# Side-chain replacements in an antibody Fv directed at a Clostridium sigma subunit

Target sequence, from a Clostridium RNA polymerase subunit sigma: MINLNDYENRTIEFKIGNKTVSVKEASNNLYEKMINYEAITDNKEAIKEQRKLVLEQLNRNKEGIKFTTKDIEELPQAAVIRVYQEVGMLTRKALENPN

Starting Fv sequence: VH: EVQLVQSGAEVKKPGESLKISCKGSGYTLTNYWYGWVRQMPGKGLEWMGIIYLGKSNTRYSPSFQGQVTISADKSITTAYLQWSSLKASDTAMYYCARSLSIYVIKYWGQGTLVTVSS VL: DIVMTQTPLSSPVTLGQPASISCRSSQSLVSDERPMALSWLQQRPGQPPRLLIYDISYRASGVPDRFSGSGAGTDFTLKISRVEAEDVGVYYCMQLTWYPLTFGGGTKVEIK

This is the structural model for those sequences.
């Protein structure tokens, strides 16, 4: 679910299994890791790094939910890409409109 | 505010070398992508390549691989585009651009006009 | 390289009327490894390019809401709901999902 107030709250909601999580924008450190990931050219390495980043992204949530590597391994690749994309968009919007 | 300021216009002869610059300011992040774009007179935009300042990873469009050198100096937040031997066909406007990520190019310099003629 | 084909090449428009610009990629921008990344740029006469739309449909800061983007896969559209005089210029789509990054050929919007 995307809430139109997300710019003020700086979160995006995901439903993963039975859980609803409000994921925060990336920290500066996490965003730098995302930028580093974008330099990876080997597809197998890129997929592995993307899953590690998505785990870190999801673990930055308001609810205090802790996801594990196993939780991410069970996600379809399309879902992993969607989380990465949505957190990226949230973070880029925050960089354009710092409050 | 993020700004990209490019070096001034150049008038050169074929065979000469050239290095143009793009200095960024107003950033809150330390690692980012710079890109170079060519626009030939009356033509569209062509992506030349990008450099990641964090690790100095450079990626060229195939049409520009071996034709130019893209480099950077992270300590002064400056990216460079360099030719070892200019050709008349290098006459163009050259823009630098800075990304929010590799997937979003947000900031553009004012352009550097390079004219190569005998 | 992914070819981005824009139509029309030129779009003369009466002030206040809509404009629609199409961009088609030679390959799908859907990927298992990378986000679907499509941007629209505006280049006013004598000016550098300016980002209008990123991530297919998100307006960049300061871009009026008369600009909208849509699409998926291989087909993408930029719409200007009511063209104003300051909208004159060349519009480019740009894909950033696949390396090398590539631009469409451009669409000139002008007032008739």
């Amino acid at each position: 679910m995307i809430n139109l107030n997300d710019y003020e709250n700086r979160t995006i909601e995901f439903k993963i299994g039975n859980k609803t999580v409000s994921v925060k924008e990336a920290s500066n450190n996490l965003y730098e890791k995302m930028i580093n990931y974008e330099a990876i050219t080997d597809n197998k390495e890129a997929i592995k790094e993307q899953r590690k980043l998505v785990l870190e992204q999801l673990n930055r949530n308001k609810e205090g939910i802790k996801f594990t590597t196993k939780d991410i391994e069970e996600l379809p690749q399309a879902a992993v890409i969607r989380v990465y994309q949505e957190v990226g968009m949230l973070t880029r919007k925050a960089l354009e409109n710092p409050n | 505010e993020v700004q990209l300021v490019q070096s001034g216009a150049e008038v050169k002869k074929p065979g000469e070398s050239l290095k143009i610059s793009c200095k960024g300011s107003g950033y809150t992040l330390t690692n980012y992508w710079y890109g170079w774009v060519r626009q030939m007179p009356g033509k569209g935009l062509e992506w030349m390549g990008i450099i990641y300042l964090g690790k100095s990873n450079t990626r060229y469009s195939p049409s520009f691989q071996g034709q130019v050198t893209i480099s950077a100096d992270k300590s002064i937040t400056t990216a460079y585009l360099q030719w070892s031997s200019l050709k008349a066909s290098d006459t163009a406007m050259y823009y630098c651009a800075r990304s929010l990520s590799i997937y979003v190019i947000k900031y553009w310099g004012q352009g550097t006009l390079v004219t190569v003629s005998s | 390289d992914i070819v981005m084909t824009q139509t029309p090449l030129s779009s003369p428009v009466t002030l206040g009327q809509p404009a629609s610009i199409s961009c088609r990629s030679s390959q799908s921008l859907v990927s298992d490894e990378r986000p679907m990344a499509l941007s629209w740029l505006q280049q006013r006469p004598g000016q550098p390019p300016r980002l209008l739309i990123y991530d297919i449909s998100y307006r960049a800061s300061g871009v009026p809401d008369r600009f909208s983007g849509s699409g998926a896969g291989t087909d993408f559209t930029l719409k200007i709901s009511r063209v104003e005089a300051e909208d004159v210029g060349v519009y480019y789509c740009m894909q950033l999902t696949w390396y090398p990054l590539t631009f469409g050929g451009g669409t000139k919007v002008e007032i008739k």

The site is mostly helical, comprising target residues from Y31 to Q50 and from Q77 to P98. VH lies mainly against the first stretch and reaches across to R92 and E96, while VL meets the second stretch and the region around I47.

Binder residues carry the prefix VH or VL, and unprefixed residues belong to the target. Numbering is sequential along each chain and follows no antibody scheme. All structures and binding effects described here are computed, not measured.

## 1. VL E33L

The VL E33L variant is predicted to bind far more strongly than the starting sequence. In CDR-L1, the glutamate rests against N43 and I47, with backbone hydrogen bonds to Y37 and Q50. Leucine retains the I47 contact and the Q50 bond. Elsewhere, VH W33 gains a hydrogen bond to E38 and VH N57 one to the A39 backbone, while some packing on R92 and E96 disappears.

A nonpolar side chain plausibly suits I47 better than a carboxylate, which is costly to withdraw from water. The variant becomes the parent sequence.

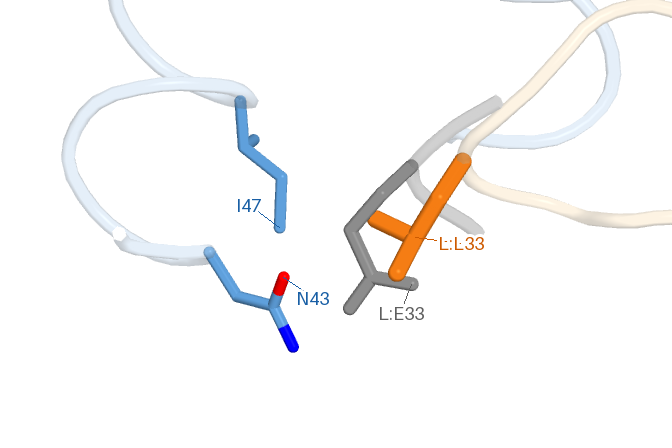
VL E33L beside N43 and I47, with the old side chain in gray, the new one in orange and target residues in blue. Throughout, dashed lines are the polar contacts of just the one model drawn; the text follows the consensus of the predictions, so the two can differ.

## 2. VH N31Y and VH N57F

With VH N31Y and VH N57F, predicted binding moves downward. The CDR-H1 tyrosine lies against E32 and I35, which the asparagine only grazes. The CDR-H2 phenylalanine meets A39 but cannot keep the hydrogen bond to its backbone. The added packing may not repay that loss, and the parent sequence is retained.

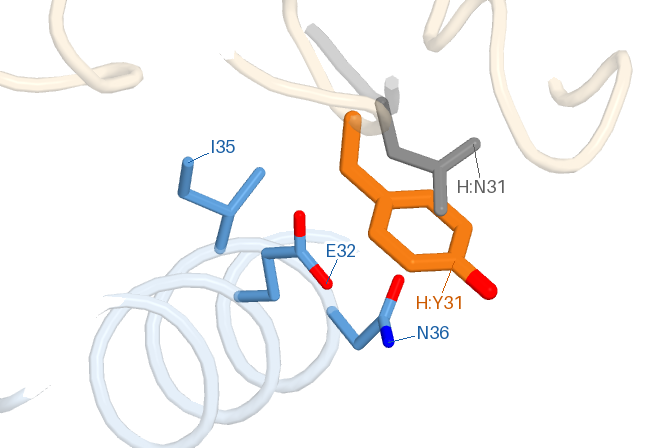
VH N31Y near target E32, I35 and N36.

## 3. VH Y52F and VH L100R

For VH Y52F with VH L100R, modelled binding gets better. Removing the CDR-H2 hydroxyl costs a hydrogen bond to N36, but the ring stays on I35 and A39. In CDR-H3, arginine exchanges a backbone hydrogen bond to Y31 for packing against Y31 and I35 and a salt bridge with target E32.

Arginine's long stem and charged tip appear suited to a hydrophobic patch bordered by an acid, although neither replacement is tested alone. Both are carried forward.

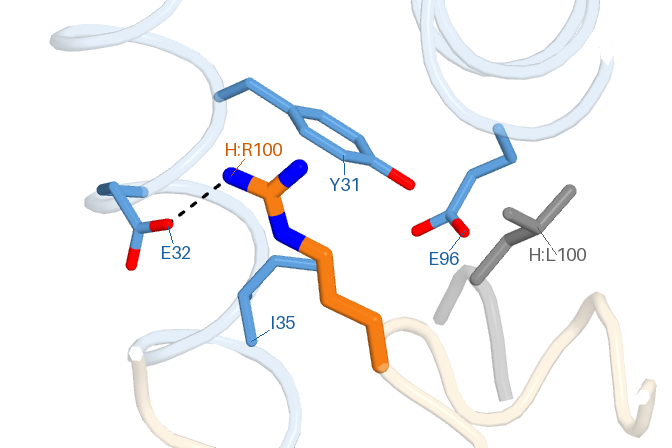
VH L100R among target Y31, E32, I35 and E96.

## 4. VL Y54P and VL Y58L

Should VL Y54P and VL Y58L be made, recognition of the target is expected to deteriorate sharply. In the parent sequence, framework residue VL Y54 leans on R92, and VL Y58 in CDR-L2 covers M89 and K93. The variant cannot be placed reliably, so its contacts are unknown. Proline may distort the backbone leading into CDR-L2. Neither replacement is kept.

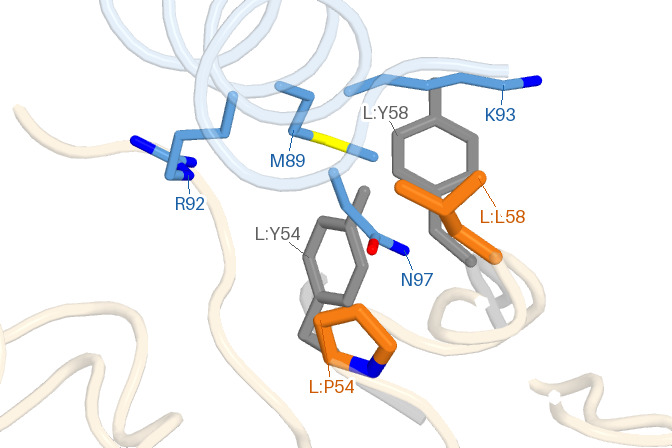
VL Y54P and VL Y58L laid onto the parent pose, with M89, R92, K93 and N97.

## 5. VL D55M and VL Y58W

The computed verdict on VL D55M with VL Y58W is a large loss. Tryptophan preserves the contacts with M89 and K93, and methionine still touches M89. However, the salt bridge from VL D55 to R92 disappears, as does VL Y54 packing on that arginine. Depriving R92 of its charge partner is a likely cause, though the pair leaves this unproven. The parent sequence stands.

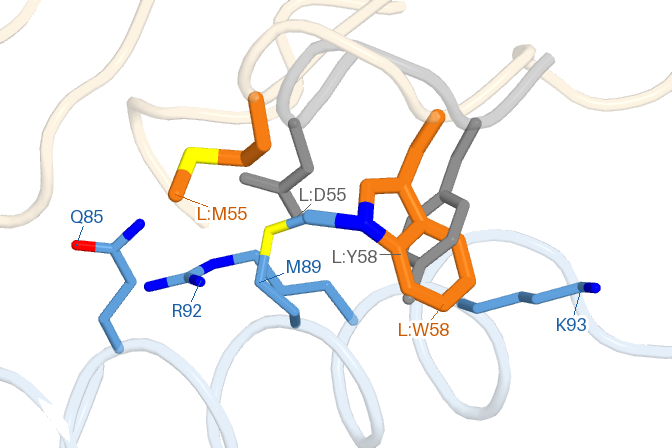
VL D55M and VL Y58W with Q85, M89, R92 and K93.

## 6. VH I102E and VL D32I

The predicted effect of VH I102E with VL D32I is much weaker binding. Beforehand, the VH I102 backbone bonds to E38, while VL D32 touches Q77 and bonds to it through the backbone. No dependable arrangement emerges for the variant. Repulsion between the new glutamate and E38 is one possible reason, and removal of a polar group beside Q77 is another. Both replacements are dropped.

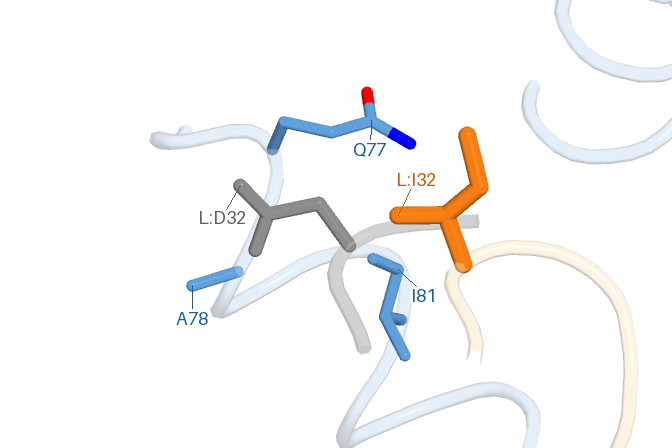
VL D32I near Q77, A78 and I81.

## 7. VH W33N and VL L33F

The variant carrying VH W33N and VL L33F is predicted to bind about as strongly as the parent sequence. Asparagine gives up the tryptophan's packing on E38 and A39 and finds no lasting partner. Phenylalanine, like leucine, sits against N43 and I47, and its backbone bonds to Y37 as well as Q50. Both changes may be tolerated, or their effects may cancel. Neither is adopted.

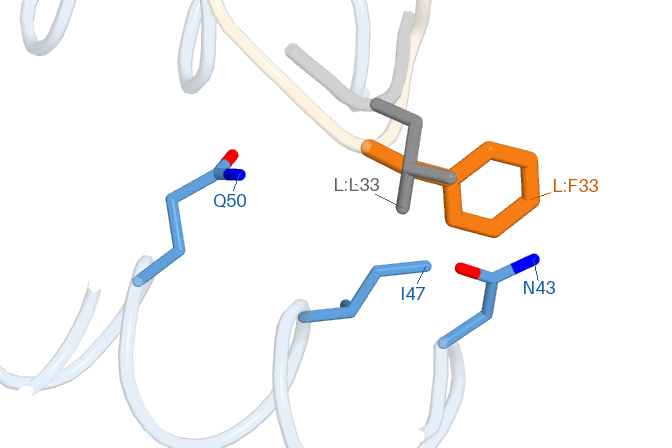
VL L33F beside N43, I47 and Q50.

## 8. VL D32E and VL S61R

With VL D32E and VL S61R, predicted binding moves upward. The longer acid keeps the same packing and backbone bond with Q77. In CDR-L2, serine only brushes N97, whereas arginine forms a hydrogen bond to the E96 backbone. That extra reach could explain the gain, but a contribution from VL E32 cannot be excluded. Both enter the parent sequence.

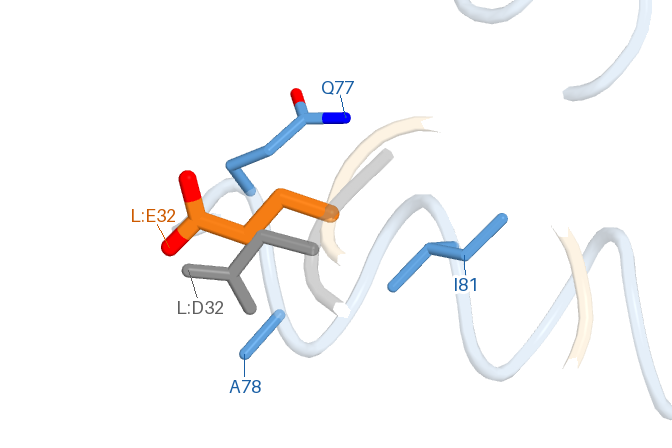
VL D32E with Q77, A78 and I81.

## 9. VH S101Y and VL E32D

For VH S101Y with VL E32D, modelled binding gets far worse. The CDR-H3 serine hydrogen-bonds to E38. Tyrosine instead lies against E38 and R92 and bonds to R92, while VL Y54 loses its contact with that arginine. The restored aspartate leaves the Q77 contacts unchanged. Crowding around R92 may outweigh the new contacts, although the two replacements are not separated. The parent sequence is retained.

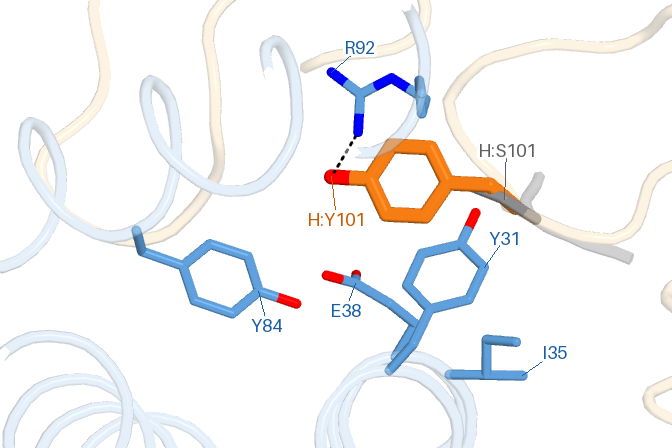
VH S101Y among Y31, I35, E38, Y84 and R92.

## 10. VH F52S and VH R100L

If VH F52S and VH R100L are made, recognition is expected to deteriorate greatly. Phenylalanine spans I35, N36 and A39, whereas serine scarcely reaches A39. Leucine trades the arginine's packing on Y31 and I35 for a backbone bond to Y31 and contact with E96. Both changes uncover I35, suggesting that burial of this helix face matters. Neither is kept.

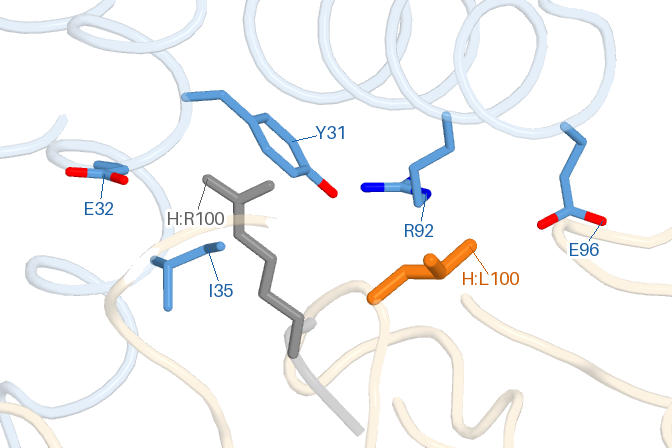
VH R100L with target Y31, E32, I35, R92 and E96.

## 11. VH Y103I

VH Y103I registers as a loss in predicted binding. The CDR-H3 tyrosine touches both E38 and R92, but isoleucine reaches only R92. VH I102 picks up packing on E38, apparently without compensating. This single replacement suggests that the ring is useful for spanning the two target stretches, and tyrosine stays.

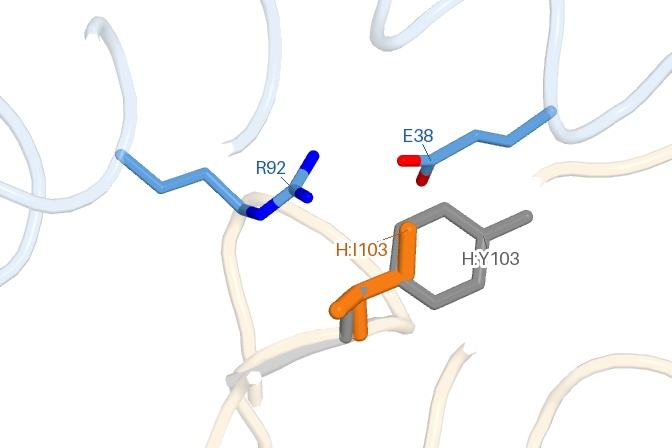
VH Y103I beside E38 and R92.

## 12. VH F52L and VH I102G

The expected effect of VH F52L with VH I102G is weaker binding. Leucine holds I35 but releases N36 and A39, and glycine preserves the backbone bond to E38. VH R100 also loses contact with I35, and VH R59 with T41. Reduced coverage of the helix and a more flexible CDR-H3 could each contribute. The parent sequence is unchanged.

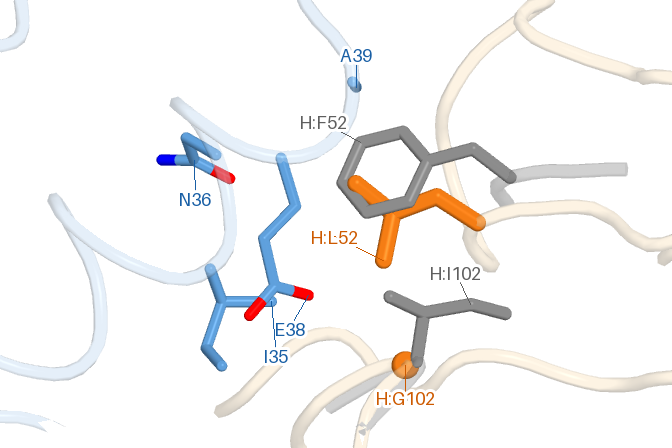
VH F52L and VH I102G with I35, N36, E38 and A39.

## 13. VH V104W

In the VH V104W variant, the modelled association is weaker than in the parent sequence. Tryptophan keeps the valine's contacts with R92 and E96 and adds L95, while VH R59 parts from T41. The contacts do not clearly explain the decline, though the bulk may shift the fit of CDR-H3. Valine is retained.

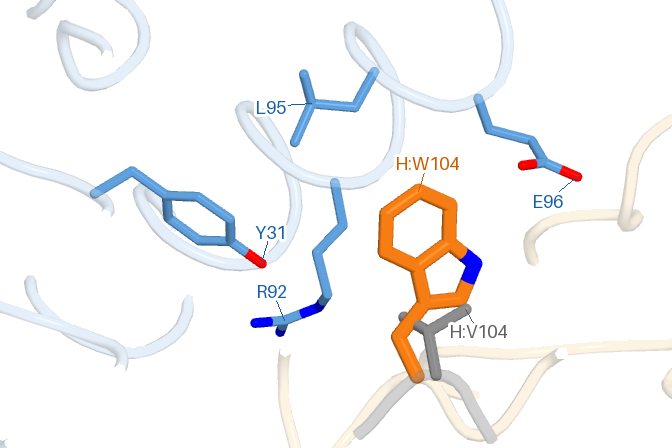
VH V104W near Y31, R92, L95 and E96.

## 14. VH F52S and VH I102R

With VH F52S and VH I102R, predicted binding falls steeply. Serine maintains none of the ring's contacts with I35, N36 and A39. Arginine keeps the backbone bond to E38 and rests against it, but forms no salt bridge. Both variants containing VH F52S fare very poorly, which points to the missing ring without isolating it. The pair is discarded.

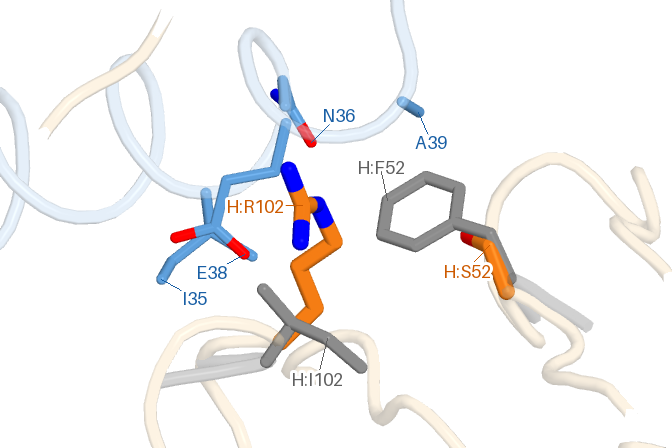
VH F52S and VH I102R with I35, N36, E38 and A39.

## 15. VL R61Y

For VL R61Y, computed binding stays about where it was. Tyrosine loses the hydrogen bond to the E96 backbone and only skims E96 and N97. That bond therefore seems dispensable, which cautions against crediting it for the gain in step 8. Arginine remains in the parent sequence.

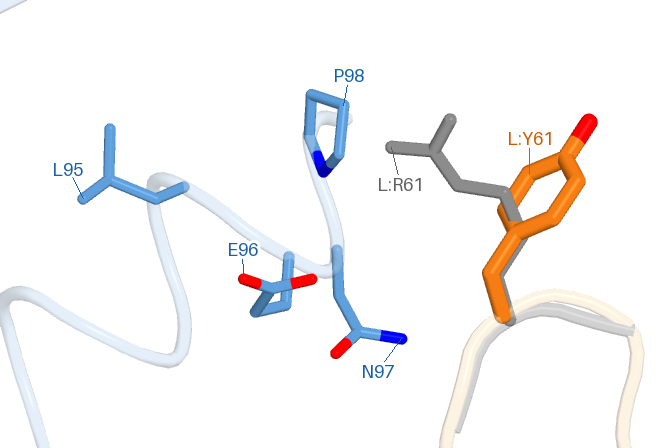
VL R61Y beside L95, E96, N97 and P98.

## 16. VL L33V

Should VL L33V be made, recognition is predicted to continue essentially unaltered. Valine reproduces the packing on N43 and I47 and the backbone bonds to Y37 and Q50. Together with steps 1 and 7, this suggests that nonpolar character matters more here than size. Leucine is kept.

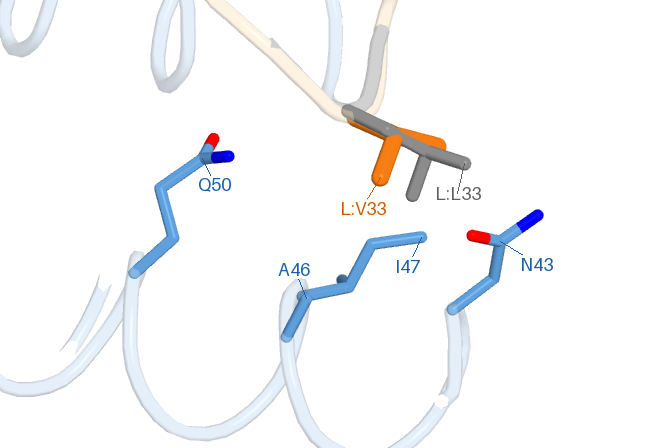
VL L33V among N43, A46, I47 and Q50.

## 17. VL Y58D and VL Y99W

The computed verdict on VL Y58D with VL Y99W is roughly neutral. Aspartate exchanges packing on M89 and K93 for a salt bridge with K93, possibly an even trade. In CDR-L3, the tyrosine hardly meets E38, and tryptophan makes no persistent contact. Neither replacement is carried forward.

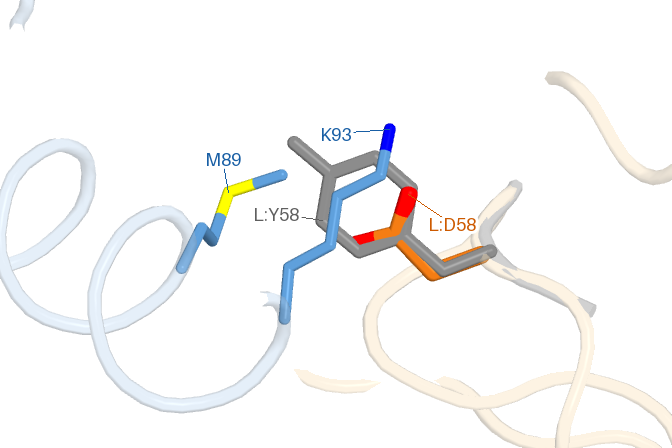
VL Y58D near M89 and K93.

## Final design and target preferences

The best design is the parent sequence established in step 8, carrying VH Y52F, VH L100R, VL D32E, VL E33L and VL S61R. It is predicted to bind far better than the starting Fv, and its interface is modelled with confidence.

Final sequence: VH: EVQLVQSGAEVKKPGESLKISCKGSGYTLTNYWYGWVRQMPGKGLEWMGIIFLGKSNTRYSPSFQGQVTISADKSITTAYLQWSSLKASDTAMYYCARSRSIYVIKYWGQGTLVTVSS VL: DIVMTQTPLSSPVTLGQPASISCRSSQSLVSELRPMALSWLQQRPGQPPRLLIYDISYRARGVPDRFSGSGAGTDFTLKISRVEAEDVGVYYCMQLTWYPLTFGGGTKVEIK

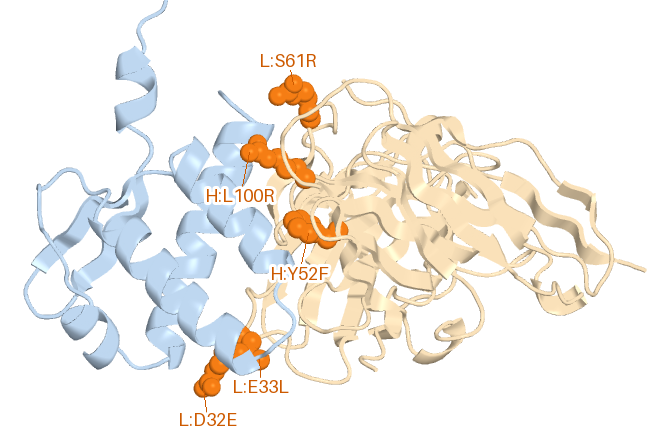
The final complex, with the target in pale blue, the binder in pale orange and side chains that differ from the start as orange spheres.

The predictions most clearly favor a nonpolar residue at VL 33 beside I47, with leucine and valine serving about equally. On the helix face from Y31 to A39, they favor phenylalanine at VH 52 together with arginine at VH 100. Around E38 and R92, they prefer a small hydrogen-bonding residue at VH 101, an aromatic ring at VH 103 and a compact side chain at VH 104. Paired replacements also support keeping VL Y54 and the acidic VL D55 against R92, and combining VL E32 with VL R61. Tyrosine is tolerated at VL 61, as aspartate appears to be at VL 58.

The predictions disfavor glutamate at VL 33, isoleucine at VH 103 and tryptophan at VH 104. On paired evidence only, they also disfavor shrinking VH 52, enlarging VH 101, an acid at VH 102, proline at VL 54 and loss of the VL 55 charge. Overall, they favor covering the target's hydrophobic patches and pairing R92 with an acid, without adding bulk around it.